# Nanobody substitutions against a STAS/SEC14 domain

A tryptophan on a helix near the target's C-terminus marked one end of the site, and a proline-bearing loop marked another. The target was a STAS/SEC14 domain-containing protein from Alphaproteobacteria, and the binder was a nanobody.

Target: MPGLSMSLLASQDGRIAHVRLFGDNGFEASAINAETISDYVASRRFGALIIDWSECSMLQTAPQFDAVAARFAARLSPTTRFIVLHRPDQFGHALFLTRALHRAGFPARAFQSEAECLLWLASQDTSPQQTG

Starting binder: QLQLVESGGGLVQPGGSLRLSCEASGFTVSDYSMGWYRQAPGKQRELVAYIAIVGTLWYADSVKGRFTISRDNAKNTVYLQMNSLRPEDTAIYYCAKREFSEESWSRIYWGKGTPVTVSS

Folding the sequences together gives this model.
Amino acid sequence: MPGLSMSLLASQDGRIAHVRLFGDNGFEASAINAETISDYVASRRFGALIIDWSECSMLQTAPQFDAVAARFAARLSPTTRFIVLHRPDQFGHALFLTRALHRAGFPARAFQSEAECLLWLASQDTSPQQTG
Amino acid sequence: QLQLVESGGGLVQPGGSLRLSCEASGFTVSDYSMGWYRQAPGKQRELVAYIAIVGTLWYADSVKGRFTISRDNAKNTVYLQMNSLRPEDTAIYYCAKREFSEESWSRIYWGKGTPVTVSS
Repeated sequence: MPGLSMSLLASQDGRIAHVRLFGDNGFEASAINAETISDYVASRRFGALIIDWSECSMLQTAPQFDAVAARFAARLSPTTRFIVLHRPDQFGHALFLTRALHRAGFPARAFQSEAECLLWLASQDTSPQQTG
Repeated sequence: QLQLVESGGGLVQPGGSLRLSCEASGFTVSDYSMGWYRQAPGKQRELVAYIAIVGTLWYADSVKGRFTISRDNAKNTVYLQMNSLRPEDTAIYYCAKREFSEESWSRIYWGKGTPVTVSS
């Protein structure tokens, strides 16, 4: 299996990809996973992506997150919206990834609770004008 | 006082070229992701070219191989070189700076726009 174990799911309305990672998520695995996730997002034309760390361990260093974000930027439109769903003990890694995604040109936000994430997403109606 | 001033638009025949410039003041262009958008009459504004803080480039499929975005940090300016222009490229072209917002995904600060007409 070229990537790590992951679930490639979608939101109820089919607009948001939800990718849950399993196992030890080190740099090599996350770089391979970024390509698989990008193929899923691009082929299904998702506008938003939840990267869900609830079932994985984070082994990357801070500089390695810029390389992961670059893999996404090679494949995905900068209009793609990222959500990092993480456990409280993963706050530092989530901050490093969201900042790396910002530097790579993506909107990105992190949540510690799937319920809060879904509530926030529901409050974000798509405006027909002046979207980024 | 943040400002984006586009220039270089105009009338050009199919197959021609134009170079758009976006001079920024009030911020440093290399500190932000910068993009060129276009809006044709009756259509939504669309991103056509983008340069991220780290220098990664992105192009819409409709302009790949014909358009090139670049920046000159010394002049605090972003450029869009448009080659092999087609009538479908007719639009108002906007320079844009992207910022994140607590109320939504991002806030975009727009320039005034520069019209480009490609007509035989």

Structures and effects on binding all came from a computational model's assessment of the interface, and none was measured. Residues are numbered sequentially along each chain, without an antibody scheme. Every substitution was made in the binder, starting from the baseline, the best design up to that point.

## 1. W58I, F100K and W105D

Combining W58I in CDR2 with F100K and W105D in CDR3 made the nanobody far less likely to bind, by the model. W58 had rested on target S77 and P78, F100 on target H102, F106 and P107, and W105 on a largely hydrophobic patch around target I83 and W120. The variant could not be placed reliably. Removing aromatic rings and adding charges may have suited these surfaces poorly, but no single substitution could be blamed. The baseline stood.

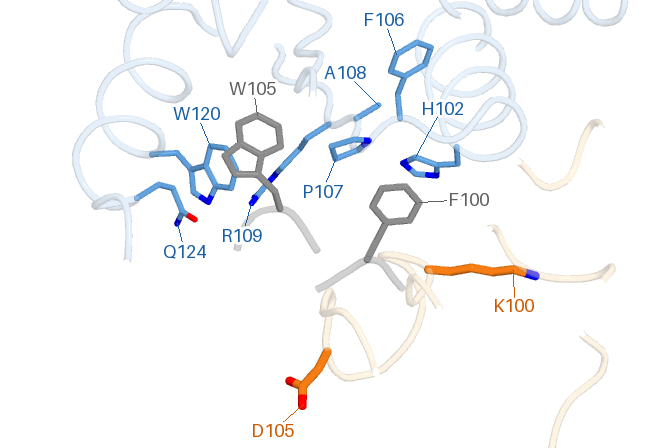
W105D and F100K laid onto the earlier pose, with old side chains gray, new ones orange and target residues, including H102, P107 and W120, blue. Here and below, any dashes link polar atoms that lie close in one sampled model; a bond that most other predictions lack is treated as absent in the text.

## 2. V54T and T56S

With V54T and T56S in CDR2, the model rated binding more likely, and both were carried forward. Like valine, T54 lay against target R103 and shared a backbone hydrogen bond with it. Position 56 still only grazed target A73, while binder F100 gained contact with target G105. Threonine's hydroxyl may suit the polar surroundings of an arginine, though neither substitution was tested alone.

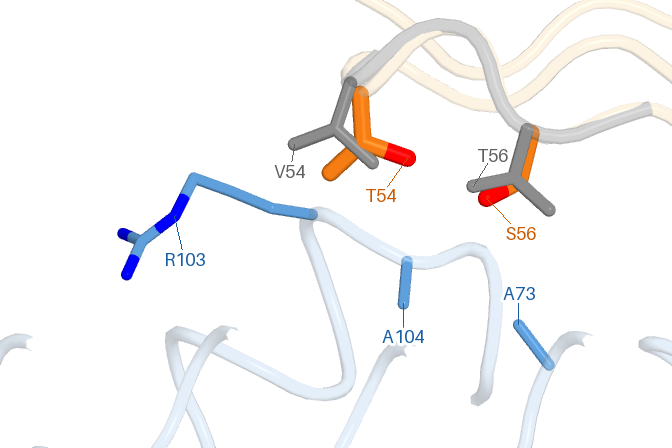
V54T and T56S with target A73, R103 and A104.

## 3. W58I

On its own, W58I left the design far less likely to bind in the prediction and was dropped. The tryptophan had covered target S77 and P78, whereas isoleucine gave no dependable binding arrangement. Aromatic faces stack well on proline, and a smaller, branched side chain probably could not supply that surface.

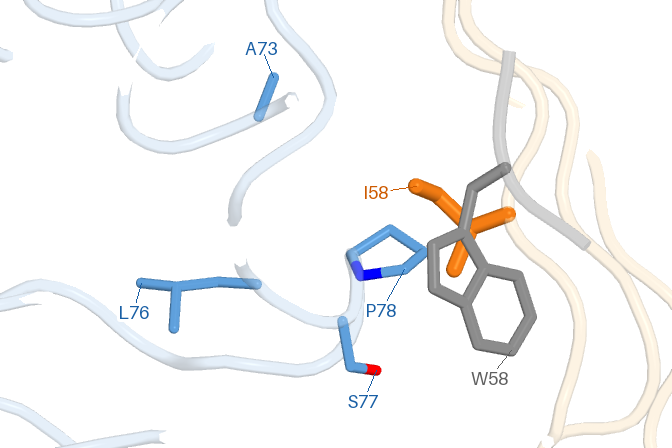
W58I beside target L76, S77 and P78.

## 4. S106G and I108V

The CDR3 pair S106G and I108V left the modelled likelihood of binding about the same, so the baseline was kept. Glycine gave up a faint contact with target Q129, and V108 settled on target P128, where isoleucine had only brushed Q129 and T131. Among other changes, binder E102 gained a salt bridge to target R99, while binder R98 lost its hydrogen bonds to the target backbone. Gains and losses may have cancelled.

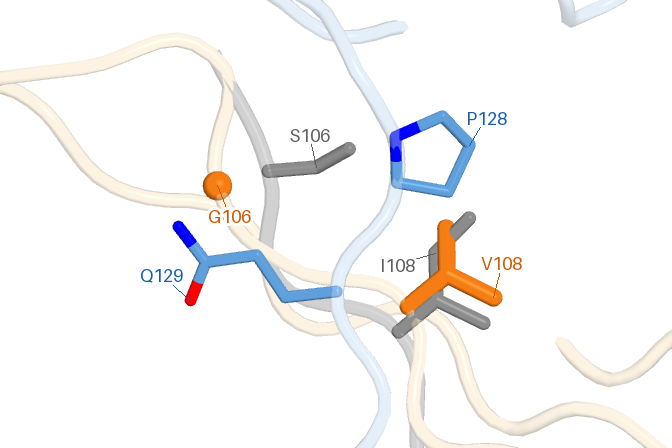
S106G and I108V near target P128 and Q129.

## 5. W105I

By the model, W105I in CDR3 made binding less likely, and it was not retained. Tryptophan had spanned target R81, F82, I83, P107 and W120, but isoleucine reached only W120. Binder R98 also lost its hydrogen bond to target G105. New polar contacts from binder E102 and E103 apparently did not make up for the reduced coverage.

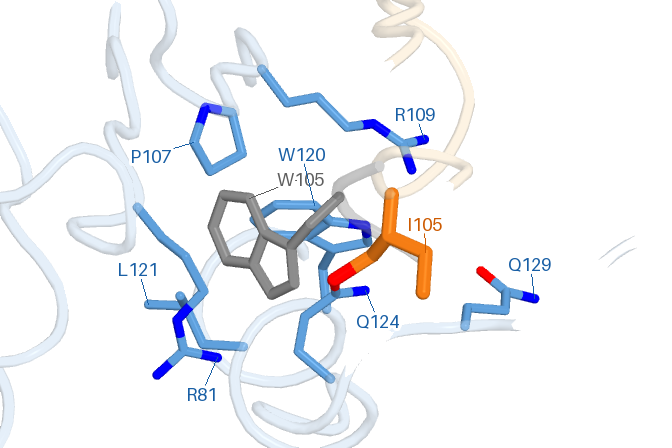
W105I with target R81, P107, W120 and L121.

## 6. Y50T

Y50T in CDR2 gave a design predicted to be more likely to bind, which became the baseline. Tyrosine had touched target P78 and G105 and hydrogen-bonded to the G105 backbone. Threonine kept only the P78 contact, so local contacts did not explain the gain. The smaller residue may have let CDR3 settle differently: binder E102 and W105 now leaned on target R109, and E102 exchanged a hydrogen bond with R109 for one to the backbone of target A110.

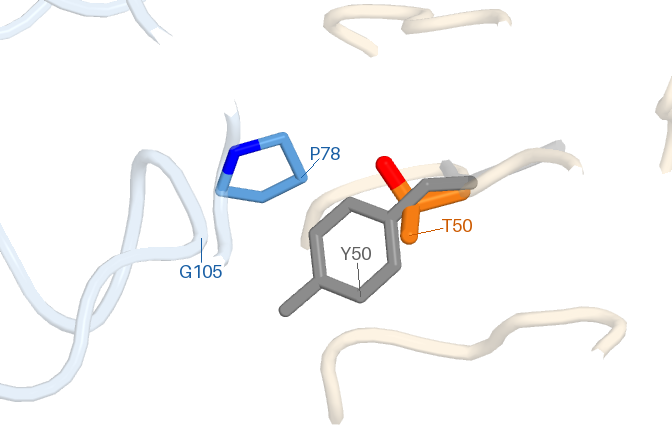
Y50T next to target P78 and G105.

## 7. F100I

After F100I in CDR3, binding was far less likely according to the model, and phenylalanine stayed. Isoleucine still met target H102, G105 and F106 but no longer reached P107. So large a penalty suggested that the flat ring's fit, including its contact with the proline, mattered more than hydrophobicity alone.

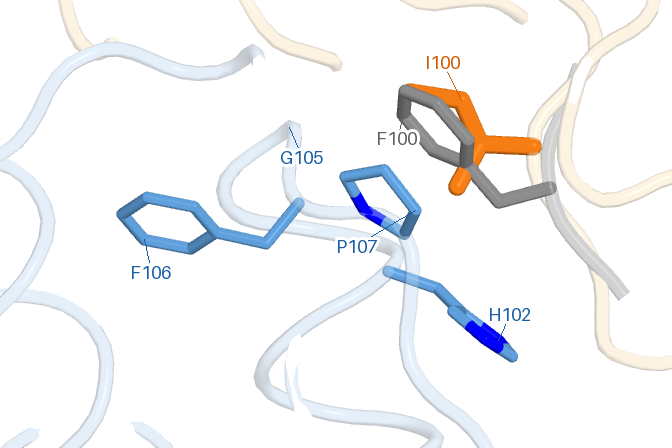
F100I against target H102, G105, F106 and P107.

## 8. E102D

The model found the CDR3 variant E102D about as likely to bind as the baseline, which was unchanged. Glutamate had lain along target R109 and hydrogen-bonded to the backbone of target A110. The shorter aspartate instead formed a salt bridge with target R99 and bonded to R109 through its own backbone. Either acid seemed able to find partners between these arginines.

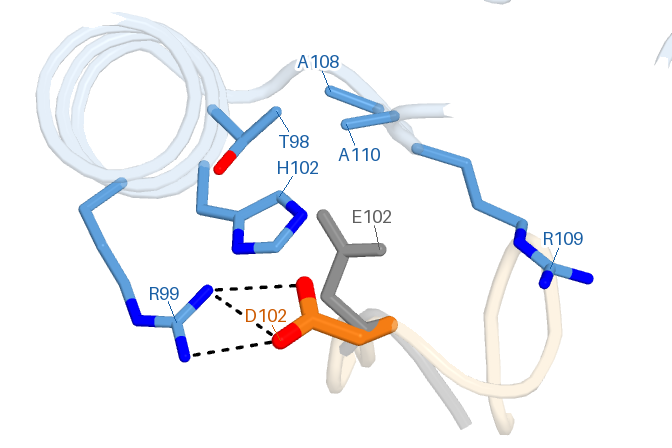
E102D with target R99, R109 and A110.

## 9. R107P

R107P in CDR3 lowered the predicted likelihood of binding and was set aside. Arginine had only skimmed target T131, and proline made no lasting contact. However, the binder shifted, losing the contact between its framework L47 and target P78 and the bond from its E102 to target A110. Proline's restricted backbone may have reshaped the loop.

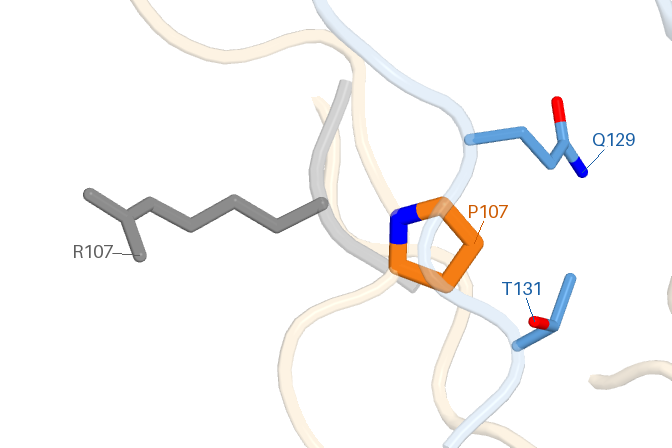
R107P near target Q129 and T131.

## 10. E103D, S106E and Y109L

Together, E103D, S106E and Y109L in CDR3 made the design more likely to bind, as modelled, and all entered the baseline. D103 lightly touched target W120 and Q124, where glutamate had no stable partner. Position 106 remained at the margin of target P107, and binder position 109 had no consistent contact before or after. Binder W105 traded target R109 for L121, and binder E102 returned to a backbone bond with R109. The benefit may have been indirect and could not be assigned to one substitution.

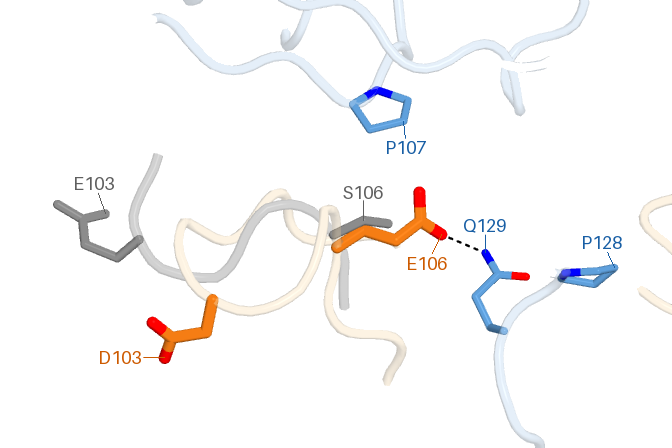
S106E and E103D with target P107, P128 and Q129.

## 11. T54L

The design carrying T54L in CDR2 was less likely to bind, by the model, so threonine remained. Leucine preserved the packing and backbone hydrogen bond with target R103 and also reached target D66. A larger nonpolar group between charged residues may have cost more than the added contact returned.

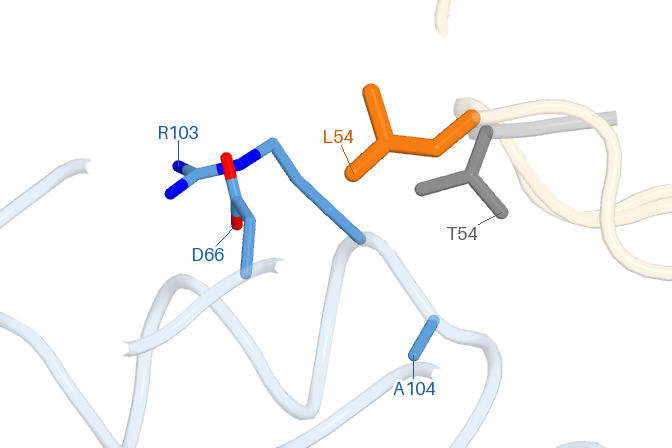
T54L with target D66, R103 and A104.

## 12. T50Y

Restoring tyrosine with T50Y made predicted binding less likely, and T50 was kept. The ring recovered its contact and hydrogen bond with target G105 while still touching P78, but binder W105 lost target L121. This agreed with design 6 and suggested that bulk here compromised the fit elsewhere.

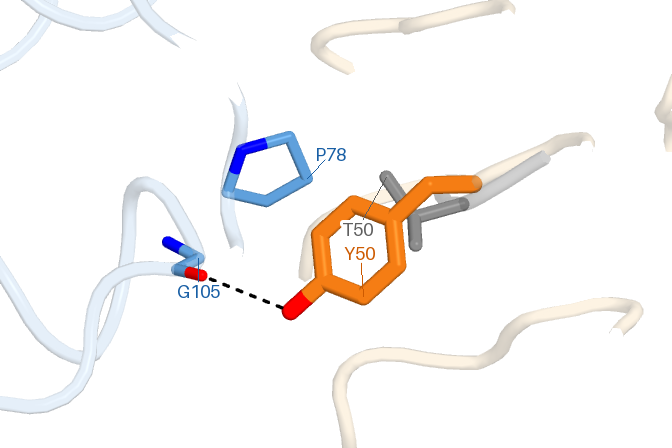
T50Y beside target P78 and G105.

## 13. W105D

Tried alone, W105D left the nanobody about equally likely to bind in the model and was not adopted. Tryptophan's broad packing gave way to hydrogen bonds with target W120 and Q124. The binder moved, bringing its W58 onto target G132 and its E102 onto target L95 and H102. This alternative arrangement may have compensated in a way that isoleucine, whose side chain cannot hydrogen-bond, could not, although design 5 had a different baseline.

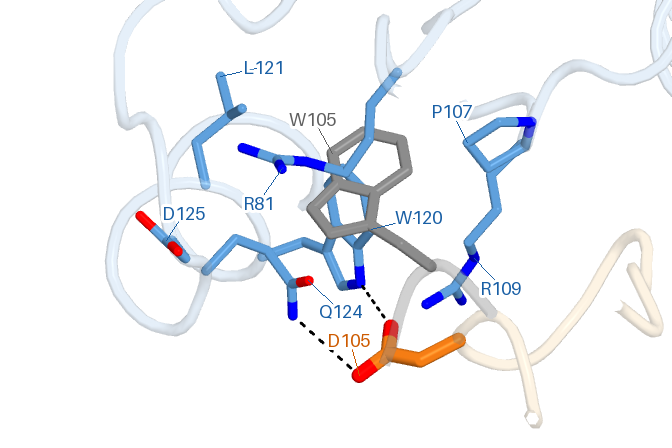
W105D with target R81, P107, W120 and Q124.

## 14. W58F

W58F made no appreciable difference to the computed likelihood of binding, and tryptophan stayed. Phenylalanine covered target S77 and P78 just as tryptophan had. Set against design 3, this pointed to a need for an aromatic face, with the smaller ring sufficient.

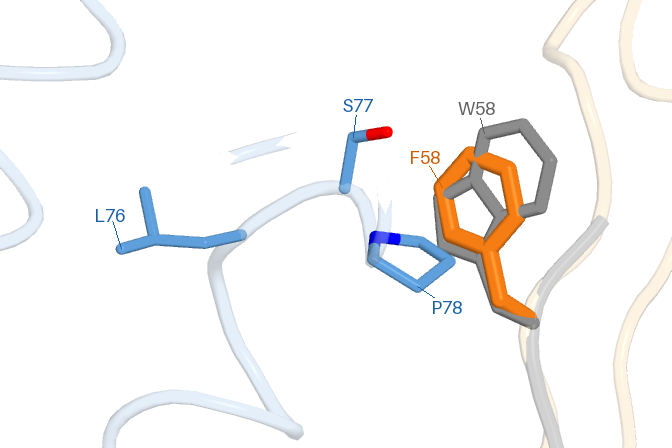
W58F against target L76, S77 and P78.

## 15. I53P

With I53P in CDR2, the model considered binding about as likely as before, and the baseline held. Proline still lay on target R103 but, lacking an amide hydrogen, lost the backbone bond to it. Binder T54 gained a hydrogen bond to the R103 backbone, which may have offset the loss.

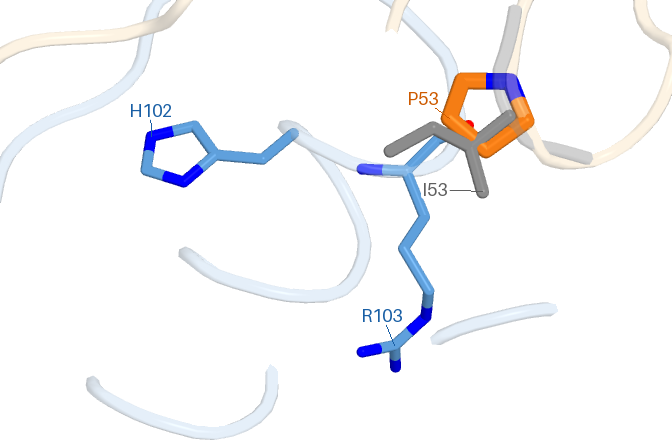
I53P next to target H102 and R103.

## The resulting binder

Design 10 was the best overall and, by the model, far more likely to bind than the starting nanobody. It carried Y50T, V54T, T56S, E103D, S106E and Y109L.

Final binder: QLQLVESGGGLVQPGGSLRLSCEASGFTVSDYSMGWYRQAPGKQRELVATIAITGSLWYADSVKGRFTISRDNAKNTVYLQMNSLRPEDTAIYYCAKREFSEDSWERILWGKGTPVTVSS

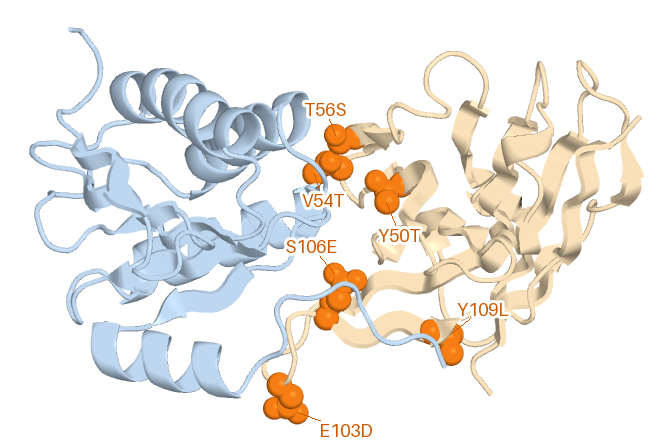
The final complex, with the target pale blue, the binder pale orange and side chains that differ from the start as orange spheres.

## What the predictions favored

The predictions favored aromatic rings against the target's prolines: tryptophan or phenylalanine at binder position 58 on P78, and phenylalanine at 100 on P107 and its neighbors. Binder W105 covered the patch around target I83 and W120, although aspartate did about as well in a shifted pose.

Threonine was preferred to tyrosine at binder position 50 and to leucine at 54. Hydrogen bonds completed the interface, joining the CDR2 backbone to target R103, binder R98 to the backbone of target P78 and G105, and the backbone of binder position 102, where either acid served, to target R109.

The model disfavored isoleucine at binder positions 58, 100 and 105, the bulkier residues tried at 50 and 54, and proline at 107, even though proline was tolerated at 53.